Designing a nanobody against a bacterial thioredoxin

The target was a thioredoxin from the candidate phyla of bacteria, a member of a family of small proteins that exchange disulfides through a pair of cysteines.

Target sequence: MKEQESATADNPLSKALKSKRPVLADFGRGTCIPCKMMQPILEKLQKEYAGKAEVLIIDVGEYAALARKYKIMMIPTQIFFDPSGKEVYRHQGFMPEQDIIAQLKKMGVE

Starting nanobody sequence: QVQLVESGGRLVQTGGSLRLSCAASGDTERIYLEGWFRQAPGKEREFVAAIELRGGSKYYADSVAGRFTISRDNAKNTVALQMNSLKPEDTAIYYCAAEYIGRGFGNADYWGQGTQVTVSS

The two are predicted to dock like this:
């Protein structure tokens, strides 16, 4: 159950940013072709990086205010946050699994 | 505004090869990604392969990597899927798909009618 929807209050991203772990947030929607290509990759990485990094799949229709706050201009868009909560990188479009892993390694995640 | 027509699906034996083709017509200049999805009976439609029209980057599902090759003929506005070393697990309806450049979150998806591929033991 979602307790509230707000760009500045509790949402999946704000909760993940409090974890003090690196965060990957994929902003997307199940109806776009490159979003469909991302889905199995993100599900795999959620499992592989459990306890090491937060991997989020954020539906822009459900969290429209959050998408506007982060200026999501196209989907899918991946945003990477360091443990301090700073955005350190973003990518627009389909991002291959190997590129995601490479970016996480740059951020100190094995 | 875009029409996609698949061809080439048929019955083949395990270990065989097959080439699918997808012809695109209409306002094709705004397509930036084309590819193939498939749907086996009782399963959800799954990604197979895609090619970016700018740059030519190619992407494959793990289940088909090394066996399938996607290619594009810009002059004929066609995308092909060469399928080698076919397995019974590759049996599915194969759909051509294209992602159209849109604004914001409203990119347009176009889908073909599907072509049946059956791989027998």
């Amino acid at each position: 159950m979602k307790e509230q929807e707000s760009a500045t209050a509790d949402n999946p991203l704000s909760k993940a940013l409090k974890s003090k772990r690196p965060v990957l947030a994929d902003f997307g929607r199940g109806t776009c072709i490159p979003c469909k290509m991302m889905q199995p990759i993100l599900e795999k990485l959620q499992k592989e990086y459990a306890g090491k990094a937060e991997v989020l799949i954020i539906d822009v229709g459900e969290y429209a205010a959050l998408a506007r706050k982060y200026k999501i201009m196209m989907i899918p868009t991946q945003i990477f946050f360091d443990p301090s909560g700073k955005e350190v990188y973003r990518h627009q479009g389909f991002m291959p699994e190997q590129d995601i892993i490479a970016q996480l390694k740059k951020m100190g995640v094995e | 505004q875009v029409q996609l027509v698949e061809s080439g699906g048929r019955l083949v034996q395990t270990g065989g090869s097959l080439r699918l083709s997808c012809a695109a017509s209409g306002d094709t200049e705004r397509i930036y990604l084309e590819g193939w999805f498939r749907q086996a009976p009782g399963k959800e439609r799954e990604f197979v392969a895609a090619i970016e029209l700018r740059g030519g980057s190619k992407y494959y599902a793990d289940s088909v990597a090394g066996r399938f090759t996607i290619s594009r003929d810009n002059a004929k506005n066609t995308v092909a899927l060469q399928m080698n070393s076919l397995k019974p697990e590759d049996t599915a309806i194969y759909y051509c798909a294209a992602e159209y450049i849109g604004r914001g979150f409203g990119n347009a998806d176009y889908w073909g009618q599907g072509t049946q591929v059956t791989v027998s033991s």

The site lay around the target's C32-I33-P34-C35 motif. It included helical residues such as I33, P34, K36 and M37, with neighboring loops supplying V60, I72 to I75, F94 and P96. Both chains are numbered sequentially, with no antibody numbering scheme, and every mutation refers to the nanobody. All structures and binding outcomes here were computed, and none was measured. Each design was made from, and compared with, the best one so far, called the incumbent.

Design 1. F105Y left predicted affinity essentially unchanged. In CDR3, F105 had rested against target V60, A67, I72 and I75, and tyrosine kept all of these except A67. This hydrophobic patch apparently tolerated a hydroxyl group without rewarding it. The starting design remained the incumbent.

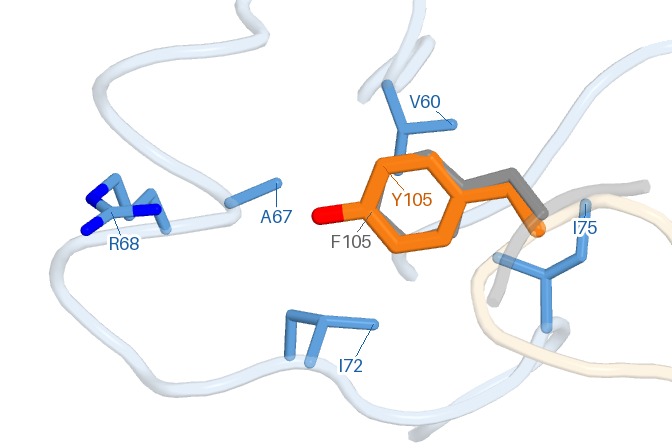
F105Y near target V60, A67, I72 and I75, with the old side chain gray, the new one orange and target residues blue. Dashes in these pictures mark polar contacts in a single prediction; the discussion ignores those that don't recur across predictions.

Design 2. Y59V was predicted to impair binding severely. The CDR2 tyrosine had lain against target M37, F94 and P96, whereas the valine variant could not be placed reliably on the target. A short, branched side chain probably could not cover the surface spanned by the ring. Y59 was kept.

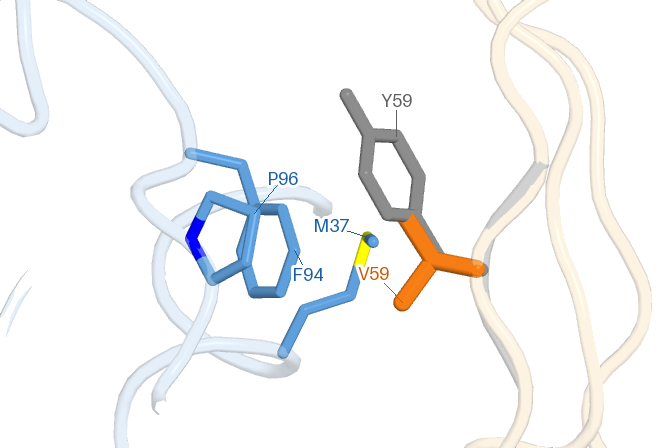
Y59V, overlaid on the earlier pose, with target M37, F94 and P96.

Design 3. With E99F, predicted affinity fell sharply. The CDR3 glutamate had made a hydrogen bond to the backbone of target I33 while touching I33 and P34. Phenylalanine cannot form that bond and is much bulkier, either of which might explain why no dependable complex emerged. The mutation was discarded.

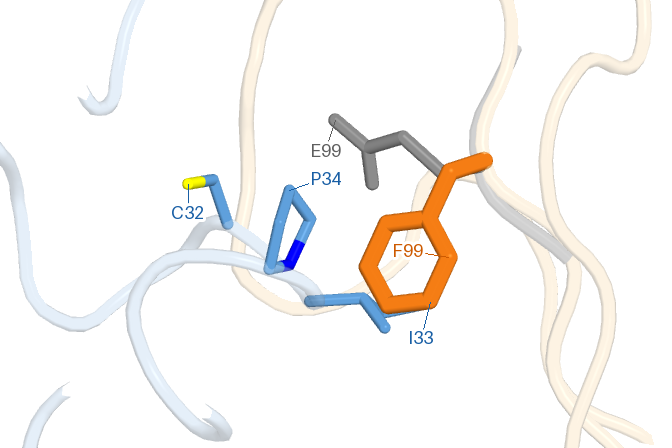
E99F, superimposed on the earlier pose, with target C32, I33 and P34.

Design 4. Y59W decreased predicted affinity and was rejected. The tyrosine's fit against target M37, F94 and P96 gave way to an uncertain binding arrangement. Tryptophan cost less than valine had, suggesting that a ring suited this surface but that a larger one fitted less well.

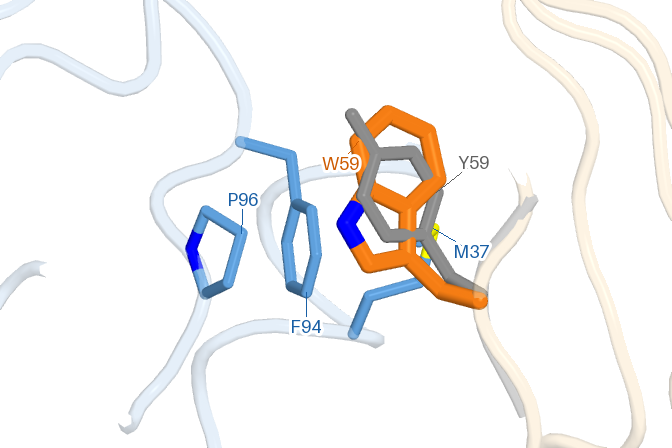
Y59W beside target M37, F94 and P96.

Design 5. E99D caused a large drop in predicted affinity, and the variant had no reliable position on the target. Aspartate retains the charge of glutamate but is shorter by a methylene group. Charge alone was therefore insufficient, and reach toward the backbone of target I33 may have mattered. E99 stayed.

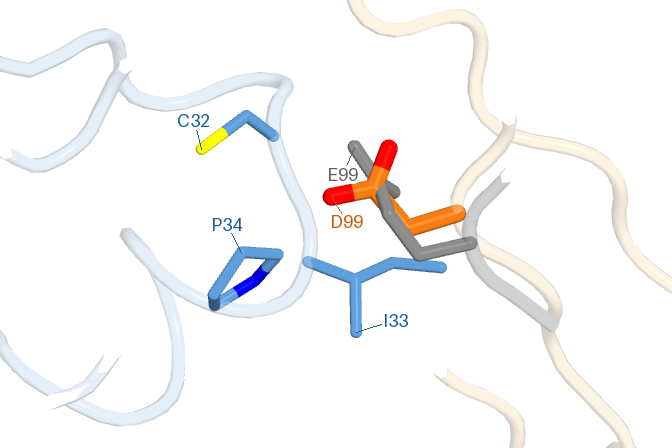
E99D beside target C32, I33 and P34.

Design 6. A97H was predicted to impair binding greatly. The small alanine at the base of CDR3 had sat against target I33, and histidine left the complex poorly defined. Its larger, polar ring may have crowded the space that the isoleucine occupied. Alanine was retained.

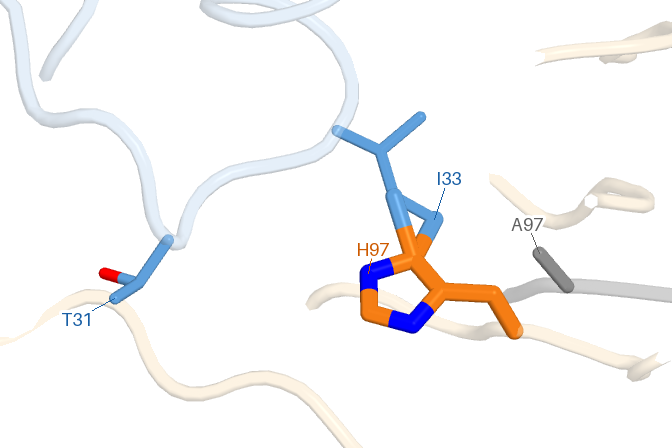
A97H beside target T31 and I33.

Design 7. Predicted affinity fell steeply with L33D+A98G+F105Y, which gave no trustworthy complex and was dropped. Binder L33 in CDR1 had contacted target P34, A98 had only grazed target I33, and F105 had occupied the patch around target I72. Since F105Y alone had been neutral, suspicion fell on placing a charge beside the nonpolar proline or loosening CDR3 with glycine, but these could not be separated.

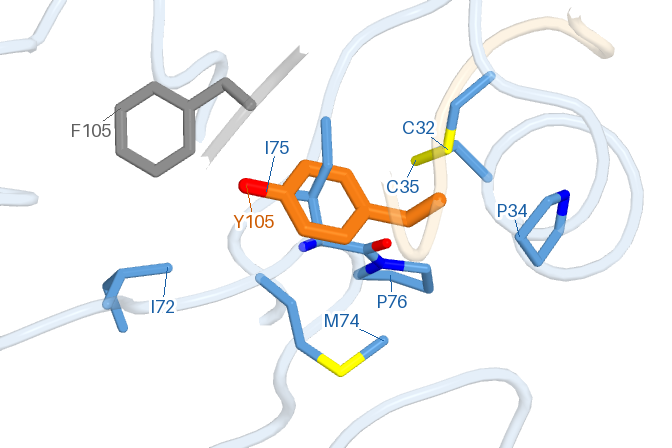
F105Y from this design, overlaid on the earlier pose, with target residues including P34, I72, M74 and I75.

Design 8. D109P was predicted to improve binding. The CDR3 aspartate had touched target I33, and proline kept that contact while also reaching target T31. A nonpolar ring plausibly suited the isoleucine better than a carboxylate did, and it may also have stiffened the loop. This design became the incumbent.

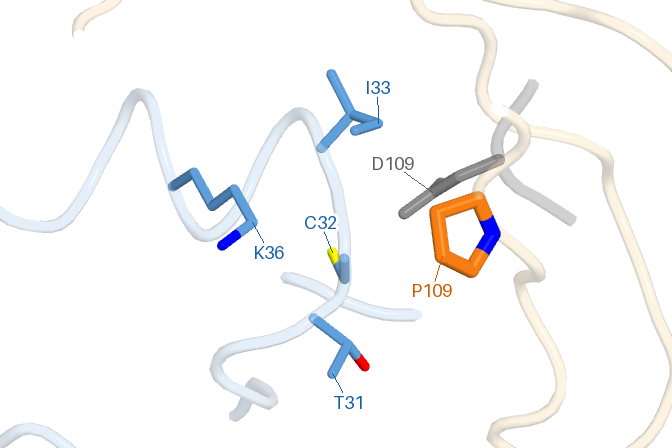
D109P beside target T31, C32, I33 and K36.

Design 9. Y32R+A97F+F105I decreased predicted affinity markedly and was set aside. Binder Y32 had brushed target P34, M74 and I75, binder A97 had contacted target I33, and F105 had met target V60, I72 and I75. The variant's placement was unreliable. Crowding at binder position 97 would agree with the histidine result, although the other mutations could have contributed.

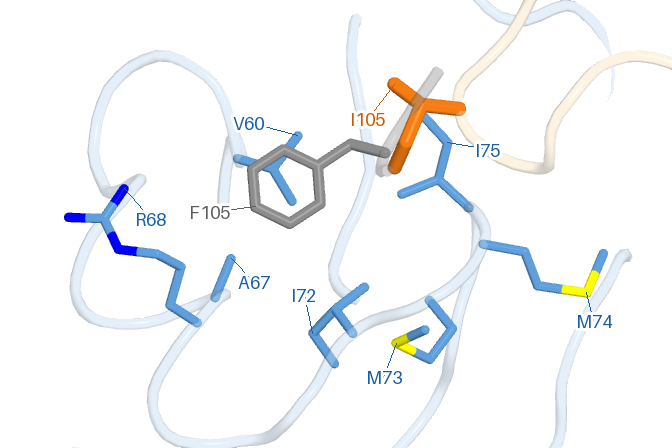
F105I from this design beside target V60, I72, M74 and I75.

Design 10. Predicted affinity rose with F105M. Phenylalanine had contacted target V60, I72 and I75, whereas methionine rested only on I72, so the contacts did not explain the gain. A flexible hydrophobic chain may simply have been easier to accommodate than a rigid ring. The new incumbent carried F105M+D109P.

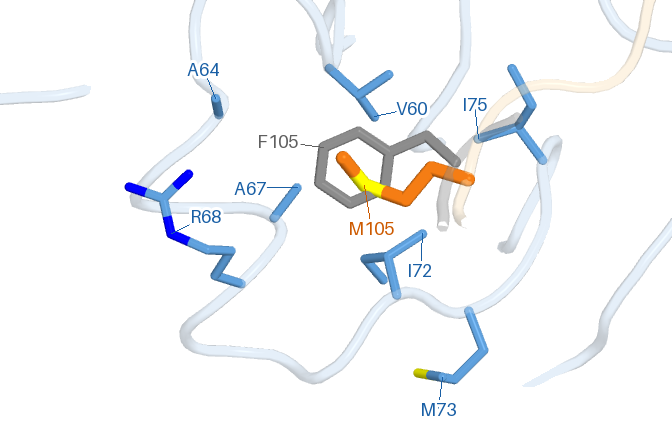
F105M beside target V60, I72, M73 and I75.

Design 11. Y59F+M105W+P109Q made no appreciable difference to predicted affinity. F59 held target M37 and F94 but lost P96. W105 spread across target V60, A64, A67, R68 and I75 and formed a hydrogen bond to the backbone of I72, while Q109 added target C32 to the proline's contacts with T31 and I33. Gains and losses may have canceled, but the wider interface brought no net benefit, and the incumbent stood.

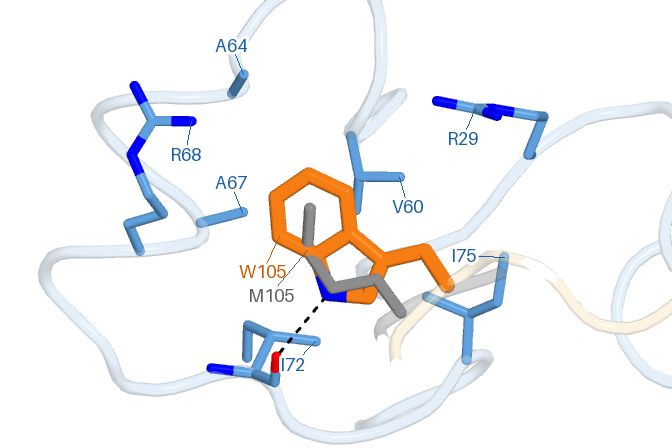
M105W from this design beside target V60, A64, A67, R68, I72 and I75.

Design 12. E99D, now on the incumbent carrying F105M+D109P, was again predicted to impair binding severely. This time aspartate kept the hydrogen bond to the backbone of target I33 and the contacts with I33 and P34, losing only C32. So small a change hardly explained the penalty, though the shorter side chain may have made the bond in a less favorable geometry. Glutamate was kept.

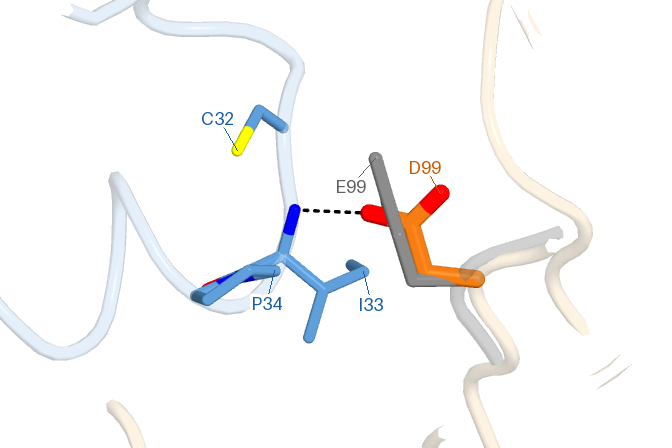
E99D in this design beside target C32, I33 and P34.

Design 13. A large decrease in predicted affinity followed Y32M+Y59M+A97M, and the design was rejected. It removed the ring lying on target M37, F94 and P96, enlarged the alanine next to target I33, and replaced a tyrosine that skimmed target P34 and I75. No convincing complex resulted. Earlier single mutations had shown binder positions 59 and 97 to be sensitive, so either might have been responsible.

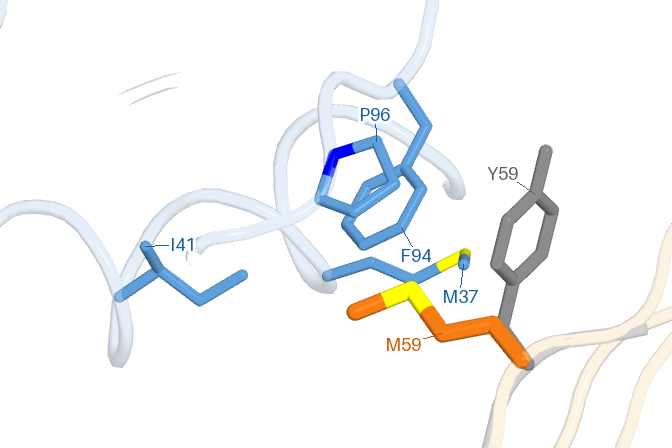
Y59M from this design, overlaid on the earlier pose, with target M37, I41, F94 and P96.

Design 14. E52F+Y100R+I101R increased predicted affinity and became the incumbent. E52 in CDR2 had made no lasting contact, but F52 settled against target M37 and F94. CDR3 positions 100 and 101 had no persistent target contact before or after. Elsewhere, binder L33 gained target I33 and M37, and M105 gained target M74, while binder A97 lost target I33 and E99 lost target C32 and P34. Covering hydrophobic surface with the new ring was a plausible cause, although indirect effects of the arginines could not be excluded.

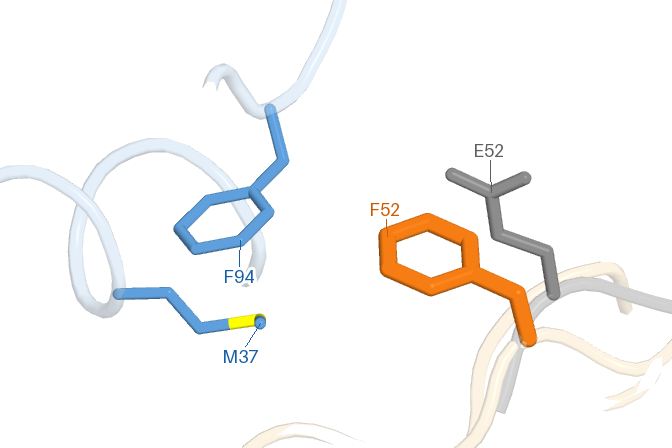
E52F from this design beside target M37 and F94.

Design 15. With Y59F+E99D+G104S, predicted affinity fell substantially, and the incumbent was unchanged. F59 preserved the contacts with target M37, F94 and P96, and D99 still bonded to the backbone of target I33. In CDR3, S104 lost the glycine's faint contact with target M73 and M74, and binder F52 lost target M37. E99D was the likeliest cause given its earlier results alone, but it was not isolated here.

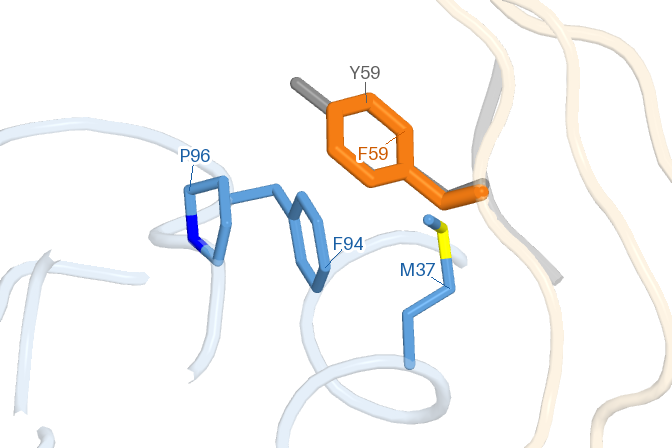
Y59F from this design beside target M37, F94 and P96.

Design 16. L33S was predicted to impair binding heavily and was discarded. The binder's leucine had lain against target I33, P34 and M37, and with serine the complex could not be modeled with confidence. A small polar residue probably left this nonpolar surface poorly covered, an interpretation also consistent with the earlier design containing L33D.

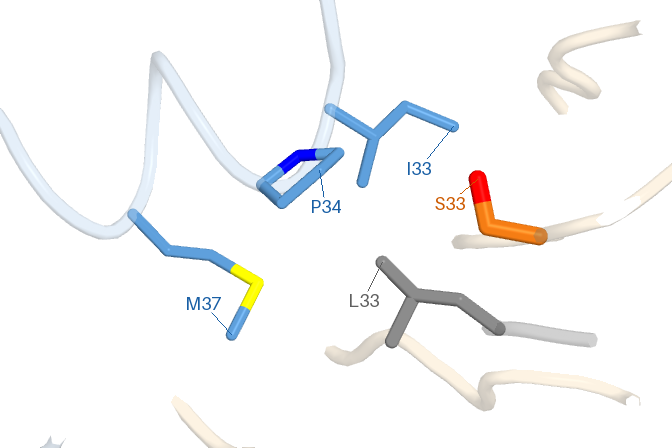
Binder mutation L33S beside target I33, P34 and M37.

Design 17. F52L+Y59E+R101F lowered predicted affinity considerably and was not adopted. L52 lost the ring's hold on target M37 and F94. E59 still touched both but lost target P96, and it brought a charge to a hydrophobic surface. F101, like the arginine, made no lasting contact. Removing both CDR2 rings probably explained the decline, though their shares were unknown.

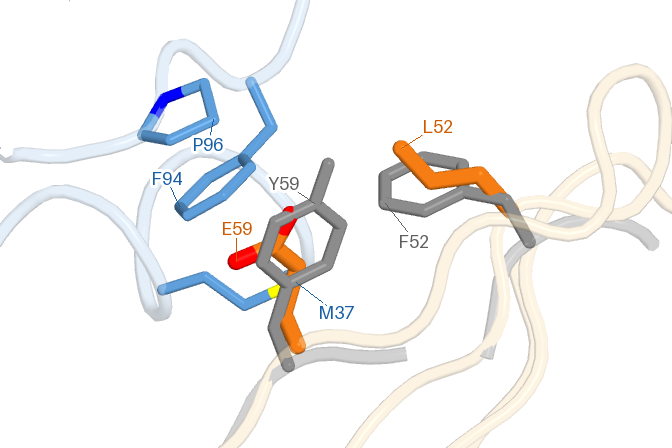
Y59E and F52L beside target M37, F94 and P96.

Design 18. Predicted affinity decreased sharply with A50V+F52T+R101Q, so the incumbent stayed. V50 in CDR2 touched target M37 as alanine had, but T52 no longer reached M37 or F94, and binder L33 also lost M37. Q101 had no stable contact. The result again pointed to the ring at position 52, although crowding by valine or the loss of R101 could also have mattered.

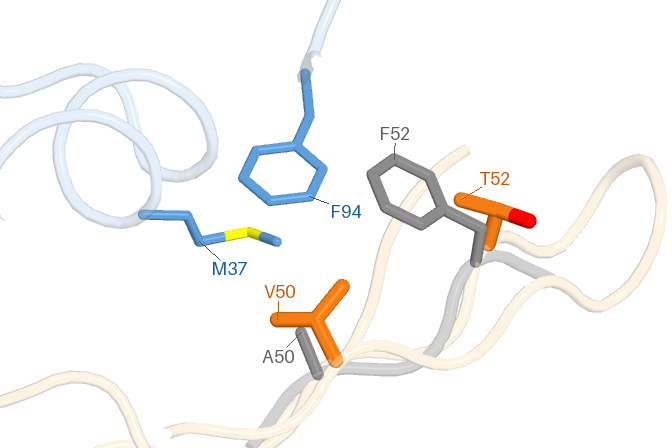
A50V and F52T beside target M37 and F94.

Design 19. P109T was predicted to impair binding. Threonine kept the proline's contact with target I33 and added a hydrogen bond to the backbone of target T31, while binder A97 regained target I33. These additions did not account for the decline, which may have reflected the loss of proline's rigidity or nonpolar surface. P109 was retained.

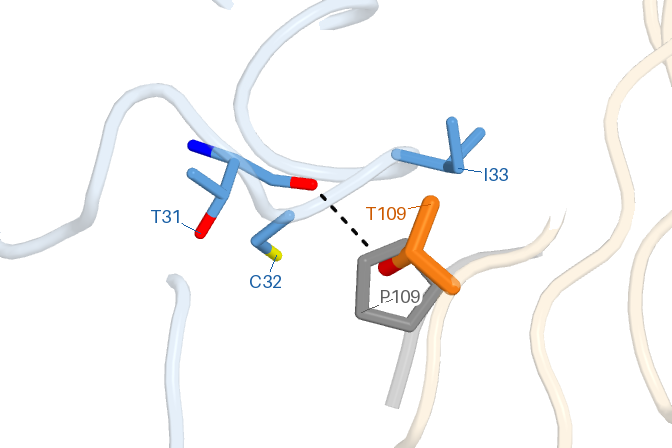
P109T beside target T31, C32 and I33.

The best design overall was design 14, which carried E52F+Y100R+I101R+F105M+D109P. Its predicted affinity was far higher than that of the starting nanobody, and its interface was modeled with confidence.

Final nanobody sequence: QVQLVESGGRLVQTGGSLRLSCAASGDTERIYLEGWFRQAPGKEREFVAAIFLRGGSKYYADSVAGRFTISRDNAKNTVALQMNSLKPEDTAIYYCAAERRGRGMGNAPYWGQGTQVTVSS

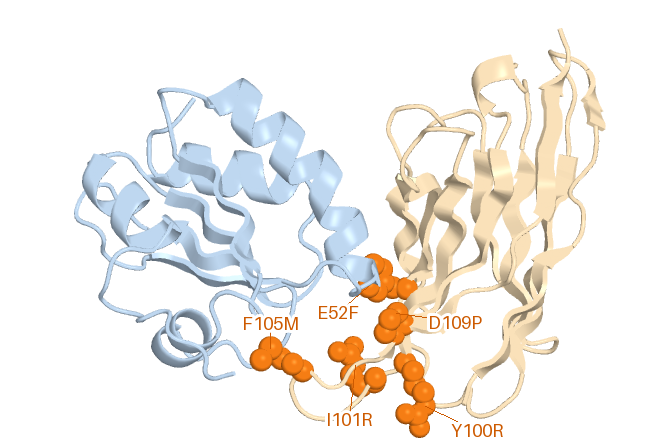
The whole final complex, with the target pale blue, the binder pale orange and side chains that differ from the start as orange spheres.

The predictions favored a largely hydrophobic interface built around target I33 and M37. Around target I33, they favored leucine at binder position 33, proline at 109 and a full-length glutamate at 99 bonded to the target backbone. Over target M37 and F94, they favored tyrosine at 59 and, on the evidence of combined mutations, phenylalanine at 52. Methionine was the preferred residue at 105, where it finally lay against target M74 and I75.

Binder A50 and the framework residues F37, F47 and W111 completed the packing around target I33, K36 and M37. Binder D62 formed a salt bridge with target K44 but also lay near the like charge of target E97. None of these binder residues was mutated alone, so their preferences remained open.

The predictions argued against replacing E99, even with aspartate, against bulk at binder position 97, and against small or polar replacements for the hydrophobic side chains at binder positions 33, 52 and 59. Tryptophan at 59 was also disfavored. Extra contacts or hydrogen bonds did not by themselves raise predicted affinity, which appeared to depend more on how well each side chain fitted.